The surface this nanobody covered is helical, with hydrophobic side chains set among charged ones. It belongs to a coiled-coil protein from Legionella spiritensis. No binding was measured: every structure and outcome here came from a structure prediction model.

Target sequence: MGMGDIDELKDQQNEWDQVINKTEKLKEETLKTMLRLRKEISSLSQLKKKFPESRKIDDRMIECDKLLEDSTEILNDINKKLPEFQKQKEALEPFIKKYSESTESQPDSLKP

Starting nanobody: EVQLVESGGGLVQAGGSLRLSCVASGIDIDLYLMAWYRQPPGNERDWVATITSRKTRYADSVKGRFTVSRDNAKNTLYLQMNSLEPEDTATYYCWDVLSNIWGQGTLVTVSS

The two are predicted to dock like this:
Amino acid sequence: MGMGDIDELKDQQNEWDQVINKTEKLKEETLKTMLRLRKEISSLSQLKKKFPESRKIDDRMIECDKLLEDSTEILNDINKKLPEFQKQKEALEPFIKKYSESTESQPDSLKP
Amino acid sequence: EVQLVESGGGLVQAGGSLRLSCVASGIDIDLYLMAWYRQPPGNERDWVATITSRKTRYADSVKGRFTVSRDNAKNTLYLQMNSLEPEDTATYYCWDVLSNIWGQGTLVTVSS
């Protein structure tokens, strides 16, 4: 296993870092969306008191409820998958360590 | 970064069928809350369908005629449209709800 192989392992570890970071960003965006939906539902509920027969208010509240439910499902999927991604990244450490120990004992030489 | 590209639109006779595609890049659609919307000429965008990893919801106007599916290996979302009517004429968009990214749209024209 040469220097190119250690670079490939580090590249794969970096790819897992990128997946983890994007997943954490998605979690943040999901939570922000859920907050906005809850605020909108609260506002529509107050407006419904003024216009109790409004079908538009009812329809929008139903849509917001369904989006909130679906957002909750996404958040649950994220919370299940994020630890799995972290385990995949951590699984690369023994191979990187083994290469470092091997190269310290028998360093590779560059070919001209 | 995130890009959504719709395709498959065109001219079709009433009663006909089309399958629209939305190819996603920069996201993993398995984790995302995705939607199809349509914008009839001269009108606002209307919700058509929403999909998560576990379930799909449809507007009443398309239930039984339209089906959403995904191919995670191709990172592609599909909208199968059957029994098309002139009222289905619109530009169809896929939307990543959580990041608020839209595709450029694909035009569907249903002639009588």

Numbering runs sequentially along each chain, not by an antibody scheme. All changes were to the nanobody, and each round was compared with the parent sequence, the best design up to that point.

## Round 1: L33W+S53R

L33W+S53R, in CDR1 and CDR2, was inferior by the score. L33 had rested against target D70, and S53 had grazed target D77. With both enlarged, the model could not place the nanobody reliably. Arginine might seem a good partner for D77, but either side chain could have caused crowding. The starting design remained the parent.

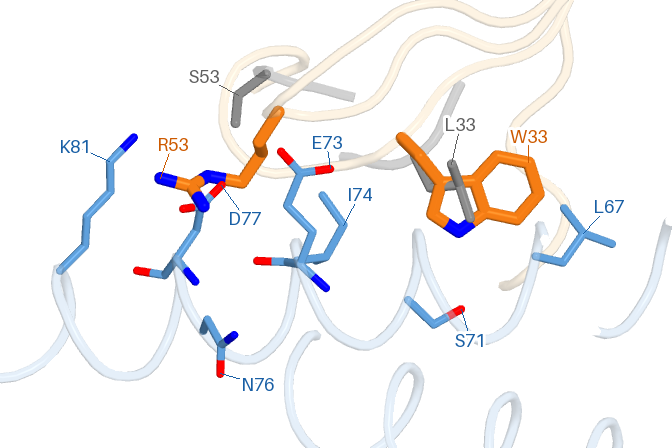
L33W+S53R laid onto the parent's pose near target L67, I74 and D77, with old side chains gray, new ones orange and target residues blue. The close-ups each come from a single predicted structure, whose polar contacts are dashed; some don't hold up in repeat predictions, and the text doesn't count them.

## Round 2: Y32A+L98M

The score rated Y32A+L98M far inferior. Y32 in CDR1 had lain against target L26, and L98 in CDR3 against target T30, T33 and I74. No dependable pose remained. Removing a ring and swapping a branched side chain for a flexible one may both have cost packing.

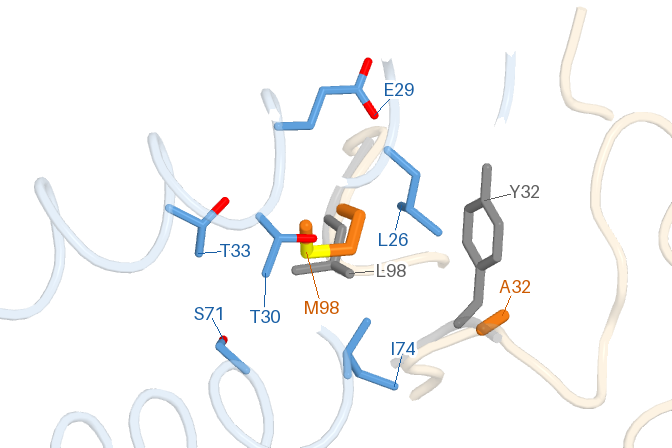
Y32A+L98M laid onto the parent's pose near target L26, T30, T33 and I74.

## Round 3: L33I

L33I, in CDR1, also proved far inferior. The leucine had packed against target D70, whereas the isoleucine variant found no clear docking position. The two are equal in size and similarly hydrophobic, so shape probably mattered: isoleucine branches closer to the backbone.

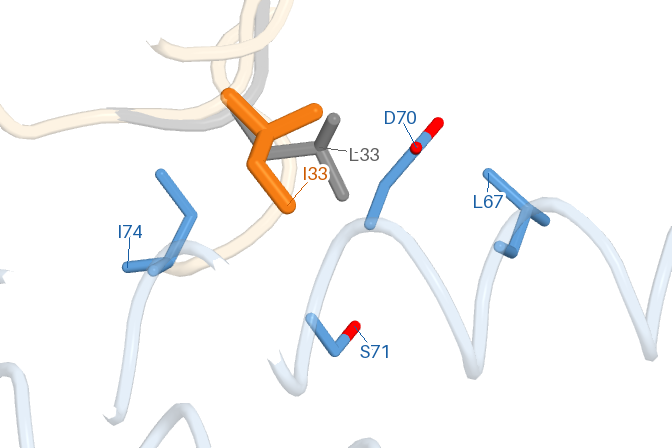
L33I laid onto the parent's pose beside target L67, D70, S71 and I74.

## Round 4: R54H

R54H, in CDR2, was superior by the score and became the parent sequence. The arginine had formed salt bridges with target E73 and D77, yet the histidine held no consistent contact. Elsewhere, L33 reached target L67 and framework Y37 gained a hydrogen bond to target R60, while R57 lost its bridge to target E69 and L98 its contact with target T30. The smaller residue may have let the nanobody settle differently, though the contacts do not clearly explain the gain.

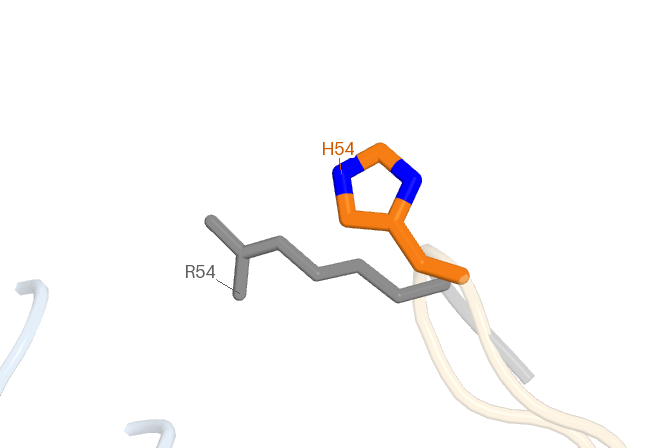
R54H with the old binder laid onto the new pose, and no target residue near enough to be drawn.

## Round 5: K55R

With K55R in CDR2, the design scored as far inferior. The lysine had bridged to target D70 and E73, and although arginine kept the charge, the model no longer settled on a pose. Its broader tip may have fitted poorly in this particular parent, which was kept.

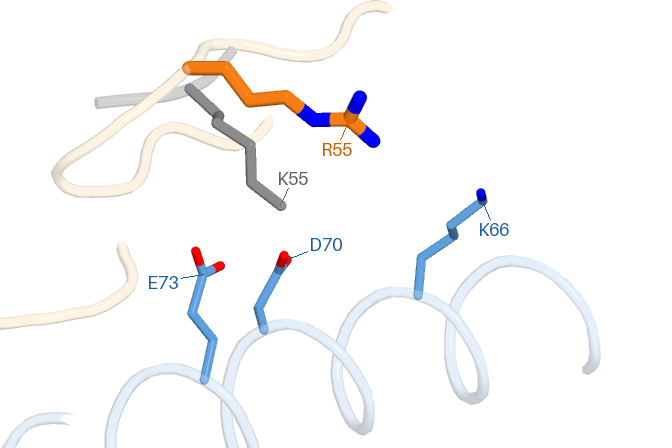
K55R laid onto the parent's pose near target K66, D70 and E73.

## Round 6: T52N

T52N, in CDR2, came out far superior and was carried forward. Threonine had simply leaned on target D70. Asparagine hydrogen-bonded to that residue's backbone and to target E73, and packed against target I74. Its amide reaches farther than threonine's hydroxyl, which probably let it anchor the loop to the helix. Y32 and S53 also gained hydrogen bonds to target E29 and D77 respectively, while Y37 lost its bond to target R60.

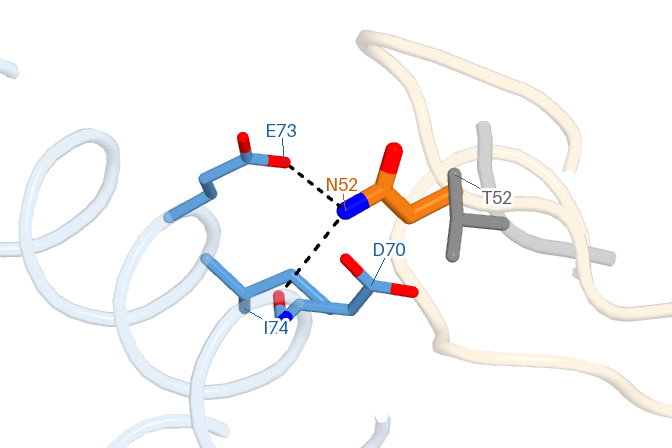
T52N beside target D70, E73 and I74.

## Round 7: Y32D

By the score, Y32D in CDR1 was far inferior. Tyrosine had covered target L26 and E29 and hydrogen-bonded to the latter, but aspartate only brushed target I74. A short acid offers little surface to a leucine and may be repelled by a glutamate. Small packing gains by L31 and L33 did not compensate.

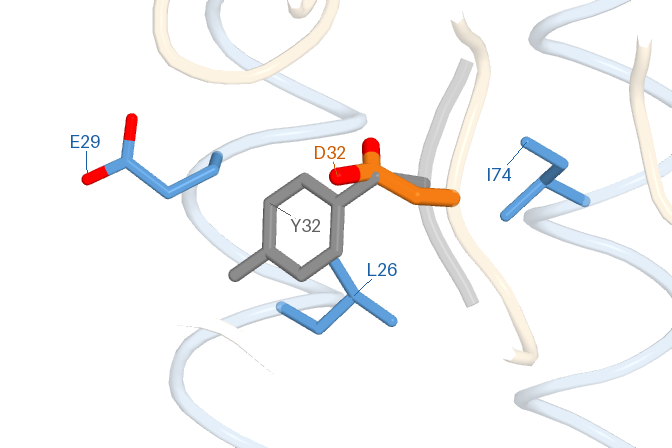
Y32D with target L26, E29 and I74.

## Round 8: L98P

L98P, in CDR3, gave a far inferior design. Leucine had packed on target T33 and I74, with its backbone hydrogen-bonded to T33. The proline variant could not be placed with confidence. Proline lacks a backbone NH and restricts loop geometry, so it may have disrupted both kinds of contact.

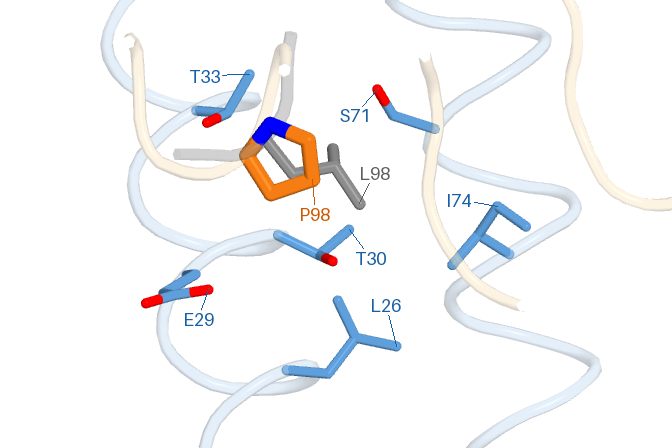
L98P with target T30, T33, S71 and I74.

## Round 9: L31A

The CDR1 change L31A was inferior to the parent. Leucine and alanine alike made only glancing contact with target L26 and I74, so the contacts leave the drop unexplained. The larger side chain may have helped shield this hydrophobic patch or shape the loop.

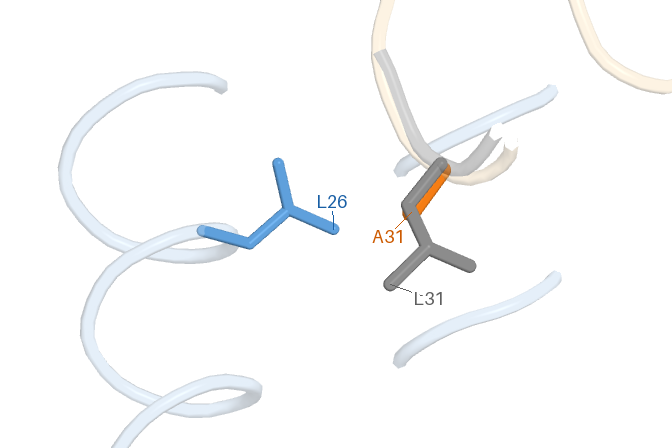
L31A next to target L26.

## Round 10: D28S+N52T

Pairing the two changes in D28S+N52T made the design far inferior. In CDR1, D28 had formed a salt bridge with target K22, and serine made no lasting contact. In CDR2, threonine gave up asparagine's hydrogen bonds and merely touched target D70 again, while S53 lost its bond to target D77. Round 6 suggests the reversal at 52 was costly, but the share due to D28S is unknown.

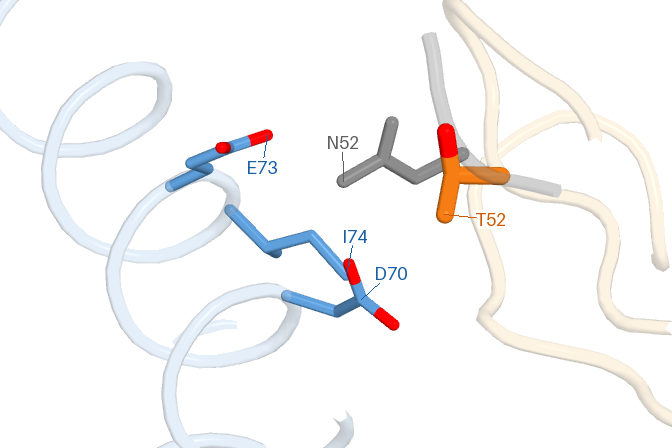
N52T with target D70, E73 and I74.

## Round 11: N52H+N100T

N52H+N100T likewise ranked as far inferior. N52 in CDR2 had bonded to target D70 and E73, and N100 in CDR3 had rested on target R36. The variant had no trustworthy pose. A histidine ring may not reproduce the amide's hydrogen-bond geometry, though N100T could also have been responsible.

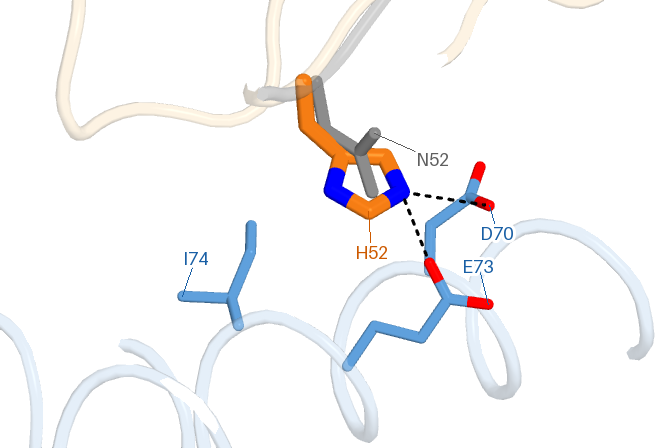
N52H with target D70, E73 and I74.

## Round 12: T50H

T50H, in CDR2, left the score essentially level and was not adopted. Threonine had scarcely reached target L67 and D70, while histidine packed against target K66 and L67 and hydrogen-bonded to D70. Meanwhile K55 lost its salt bridge to target E69, which may have offset those gains.

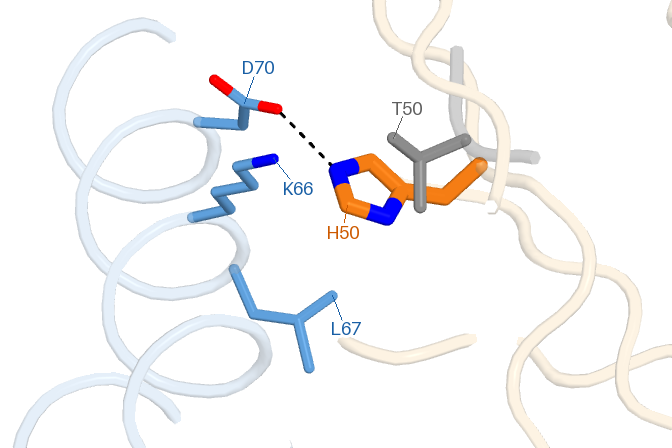
T50H beside target K66, L67 and D70.

## Round 13: G26D+K55R

G26D+K55R was superior by the score and became the new parent sequence. In CDR1, glycine had made no stable contact, whereas aspartate paired with the positive charge of target K22. In CDR2, arginine kept lysine's bridges to target D70 and E73 but not to E69. D30 gained a bridge to target K81, and L31 packed onto target L26 and I74, while Y32 let go of target L26 and E29.

K55R alone had been far inferior in round 5, so its effect seems to depend on context, perhaps on N52 or D26. The new CDR1 contacts are a plausible source of the gain, but G26D was never tested alone.

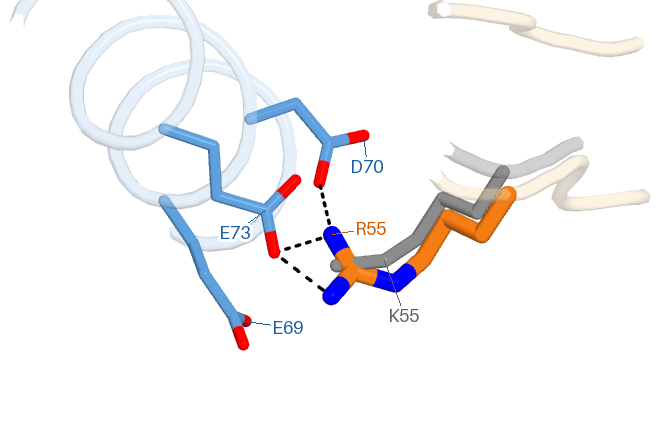
K55R with target E69, D70 and E73.

## Round 14: I29L

The score placed I29L, in CDR1, as far inferior. Neither side chain had any regular contact with the target. Even so, the bridges from D26 to target K22 and from D30 to target K81 disappeared, as did L31's packing on target I74. Isoleucine probably supported the loop from within, positioning its neighbors.

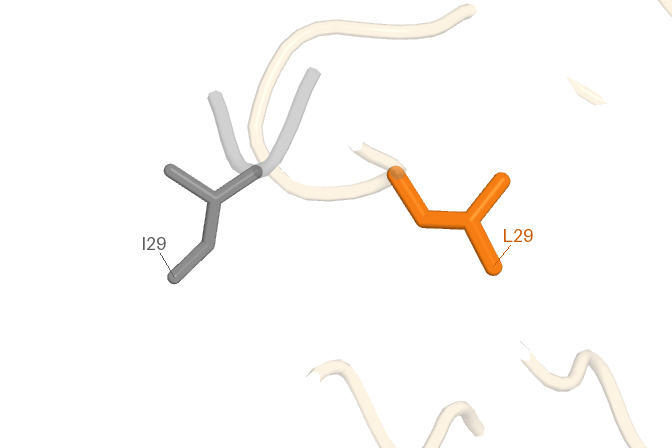
I29L with the old binder laid onto the new pose, and no target residue within drawing range.

## Round 15: L98I

L98I, in CDR3, turned out inferior. Leucine had touched target L26 and T30 on one side and target S71 and I74 on the other. Isoleucine kept the first pair and the backbone bond to target T33, and added target E29, but lost S71 and I74. Leucine's shape seems better suited to spanning the two helical segments.

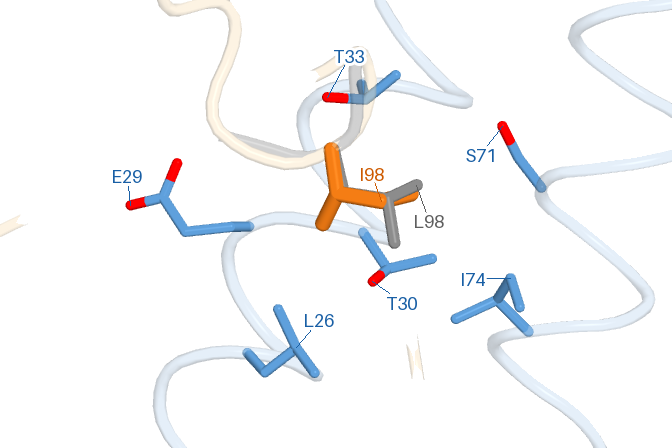
L98I among target L26, E29, T30, T33, S71 and I74.

## Round 16: L33F+R55Y

A far inferior score followed L33F+R55Y. L33 in CDR1 had packed on target D70 and S71, and R55 in CDR2 had bridged to target D70 and E73. With two aromatic rings there, no convincing pose emerged. Phenylalanine may have been too bulky, and tyrosine offered the acids no positive charge; their effects cannot be separated.

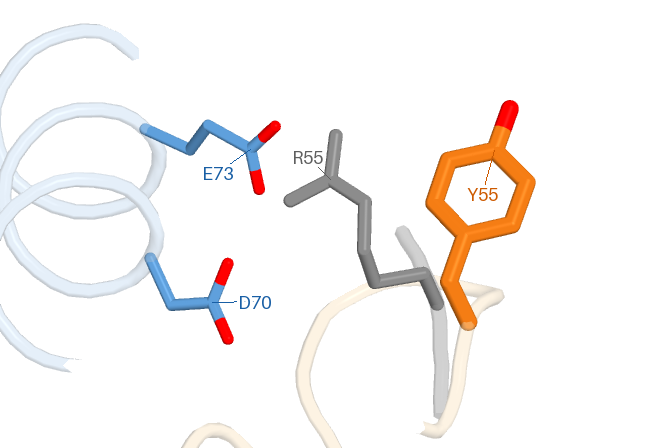
R55Y laid onto the parent's pose near target D70 and E73.

## Round 17: H54R+R57N

H54R+R57N, both in CDR2, was far inferior by the score. By now H54 packed on target E73 and hydrogen-bonded to target D77, and arginine replaced these contacts with a bridge to D77. R57 had bridged to target E69 and D70, despite sitting near the like charge of target K66, while asparagine just grazed D70. The CDR1 bridges to target K22 and K81 also broke. Losing R57's reach and charge probably hurt, though round 4 had also favored histidine at 54.

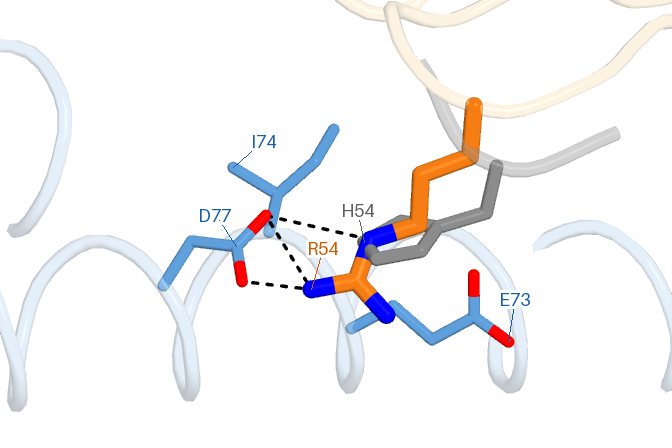
H54R with target E73, I74 and D77.

## Round 18: D26E+T50A

D26E+T50A scored as far inferior and was dropped. In CDR1, glutamate failed to keep aspartate's bridge to target K22, despite having the same charge. In CDR2, alanine lost threonine's light touch on target L67 and D70. Packing by L33, Y37 and W95 on target S71, E63 and L67, respectively, also went. Either the longer acid or the smaller residue at 50 could have shifted the fit.

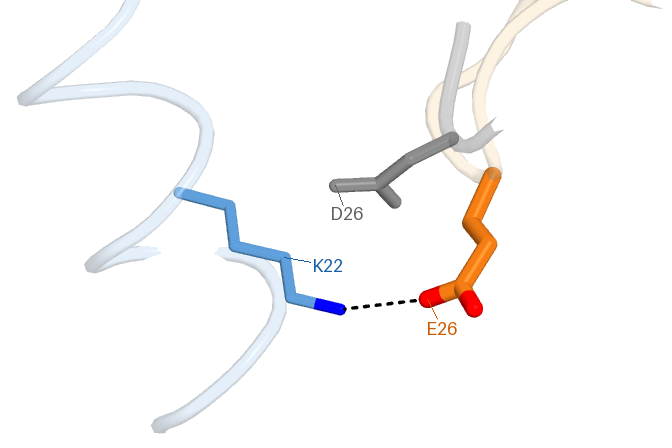
D26E with target K22.

## The resulting design

The best design was the one from round 13, carrying G26D+T52N+R54H+K55R. It was far superior to the start by the score, and its interface was predicted with confidence.

Final nanobody: EVQLVESGGGLVQAGGSLRLSCVASDIDIDLYLMAWYRQPPGNERDWVATINSHRTRYADSVKGRFTVSRDNAKNTLYLQMNSLEPEDTATYYCWDVLSNIWGQGTLVTVSS

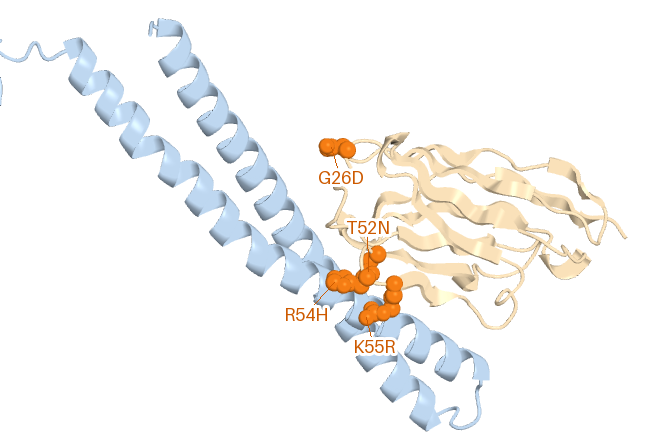
The whole final complex, with the target pale blue, the nanobody pale orange and side chains that differ from the start as orange spheres.

## What this target wants

Along the target's acidic stretch of E69, D70, E73 and D77, the predictions favored a mix of hydrogen bonding and positive charge from CDR2. Asparagine at 52 gave the largest gain, and histidine beat arginine at 54. Position 57 carried a long, positive side chain, as did 55, where arginine was accepted only in a later context.

For the target's hydrophobic patch around L26, L67 and I74, they favored leucines at nanobody positions 31, 33 and 98, with W95 and V97 covering target L67 and the CDR3 backbone bonding to target T33. At the edge, aspartates at 26 and 30 met target K22 and K81, apparently supported by the nanobody's I29.

The predictions argued against proline at 98, aspartate at 32 and alanine at 31, and no variant with an aromatic ring at 33 held a pose. They also argued against treating leucine and isoleucine as interchangeable: that swap was inferior at 29, 33 and 98.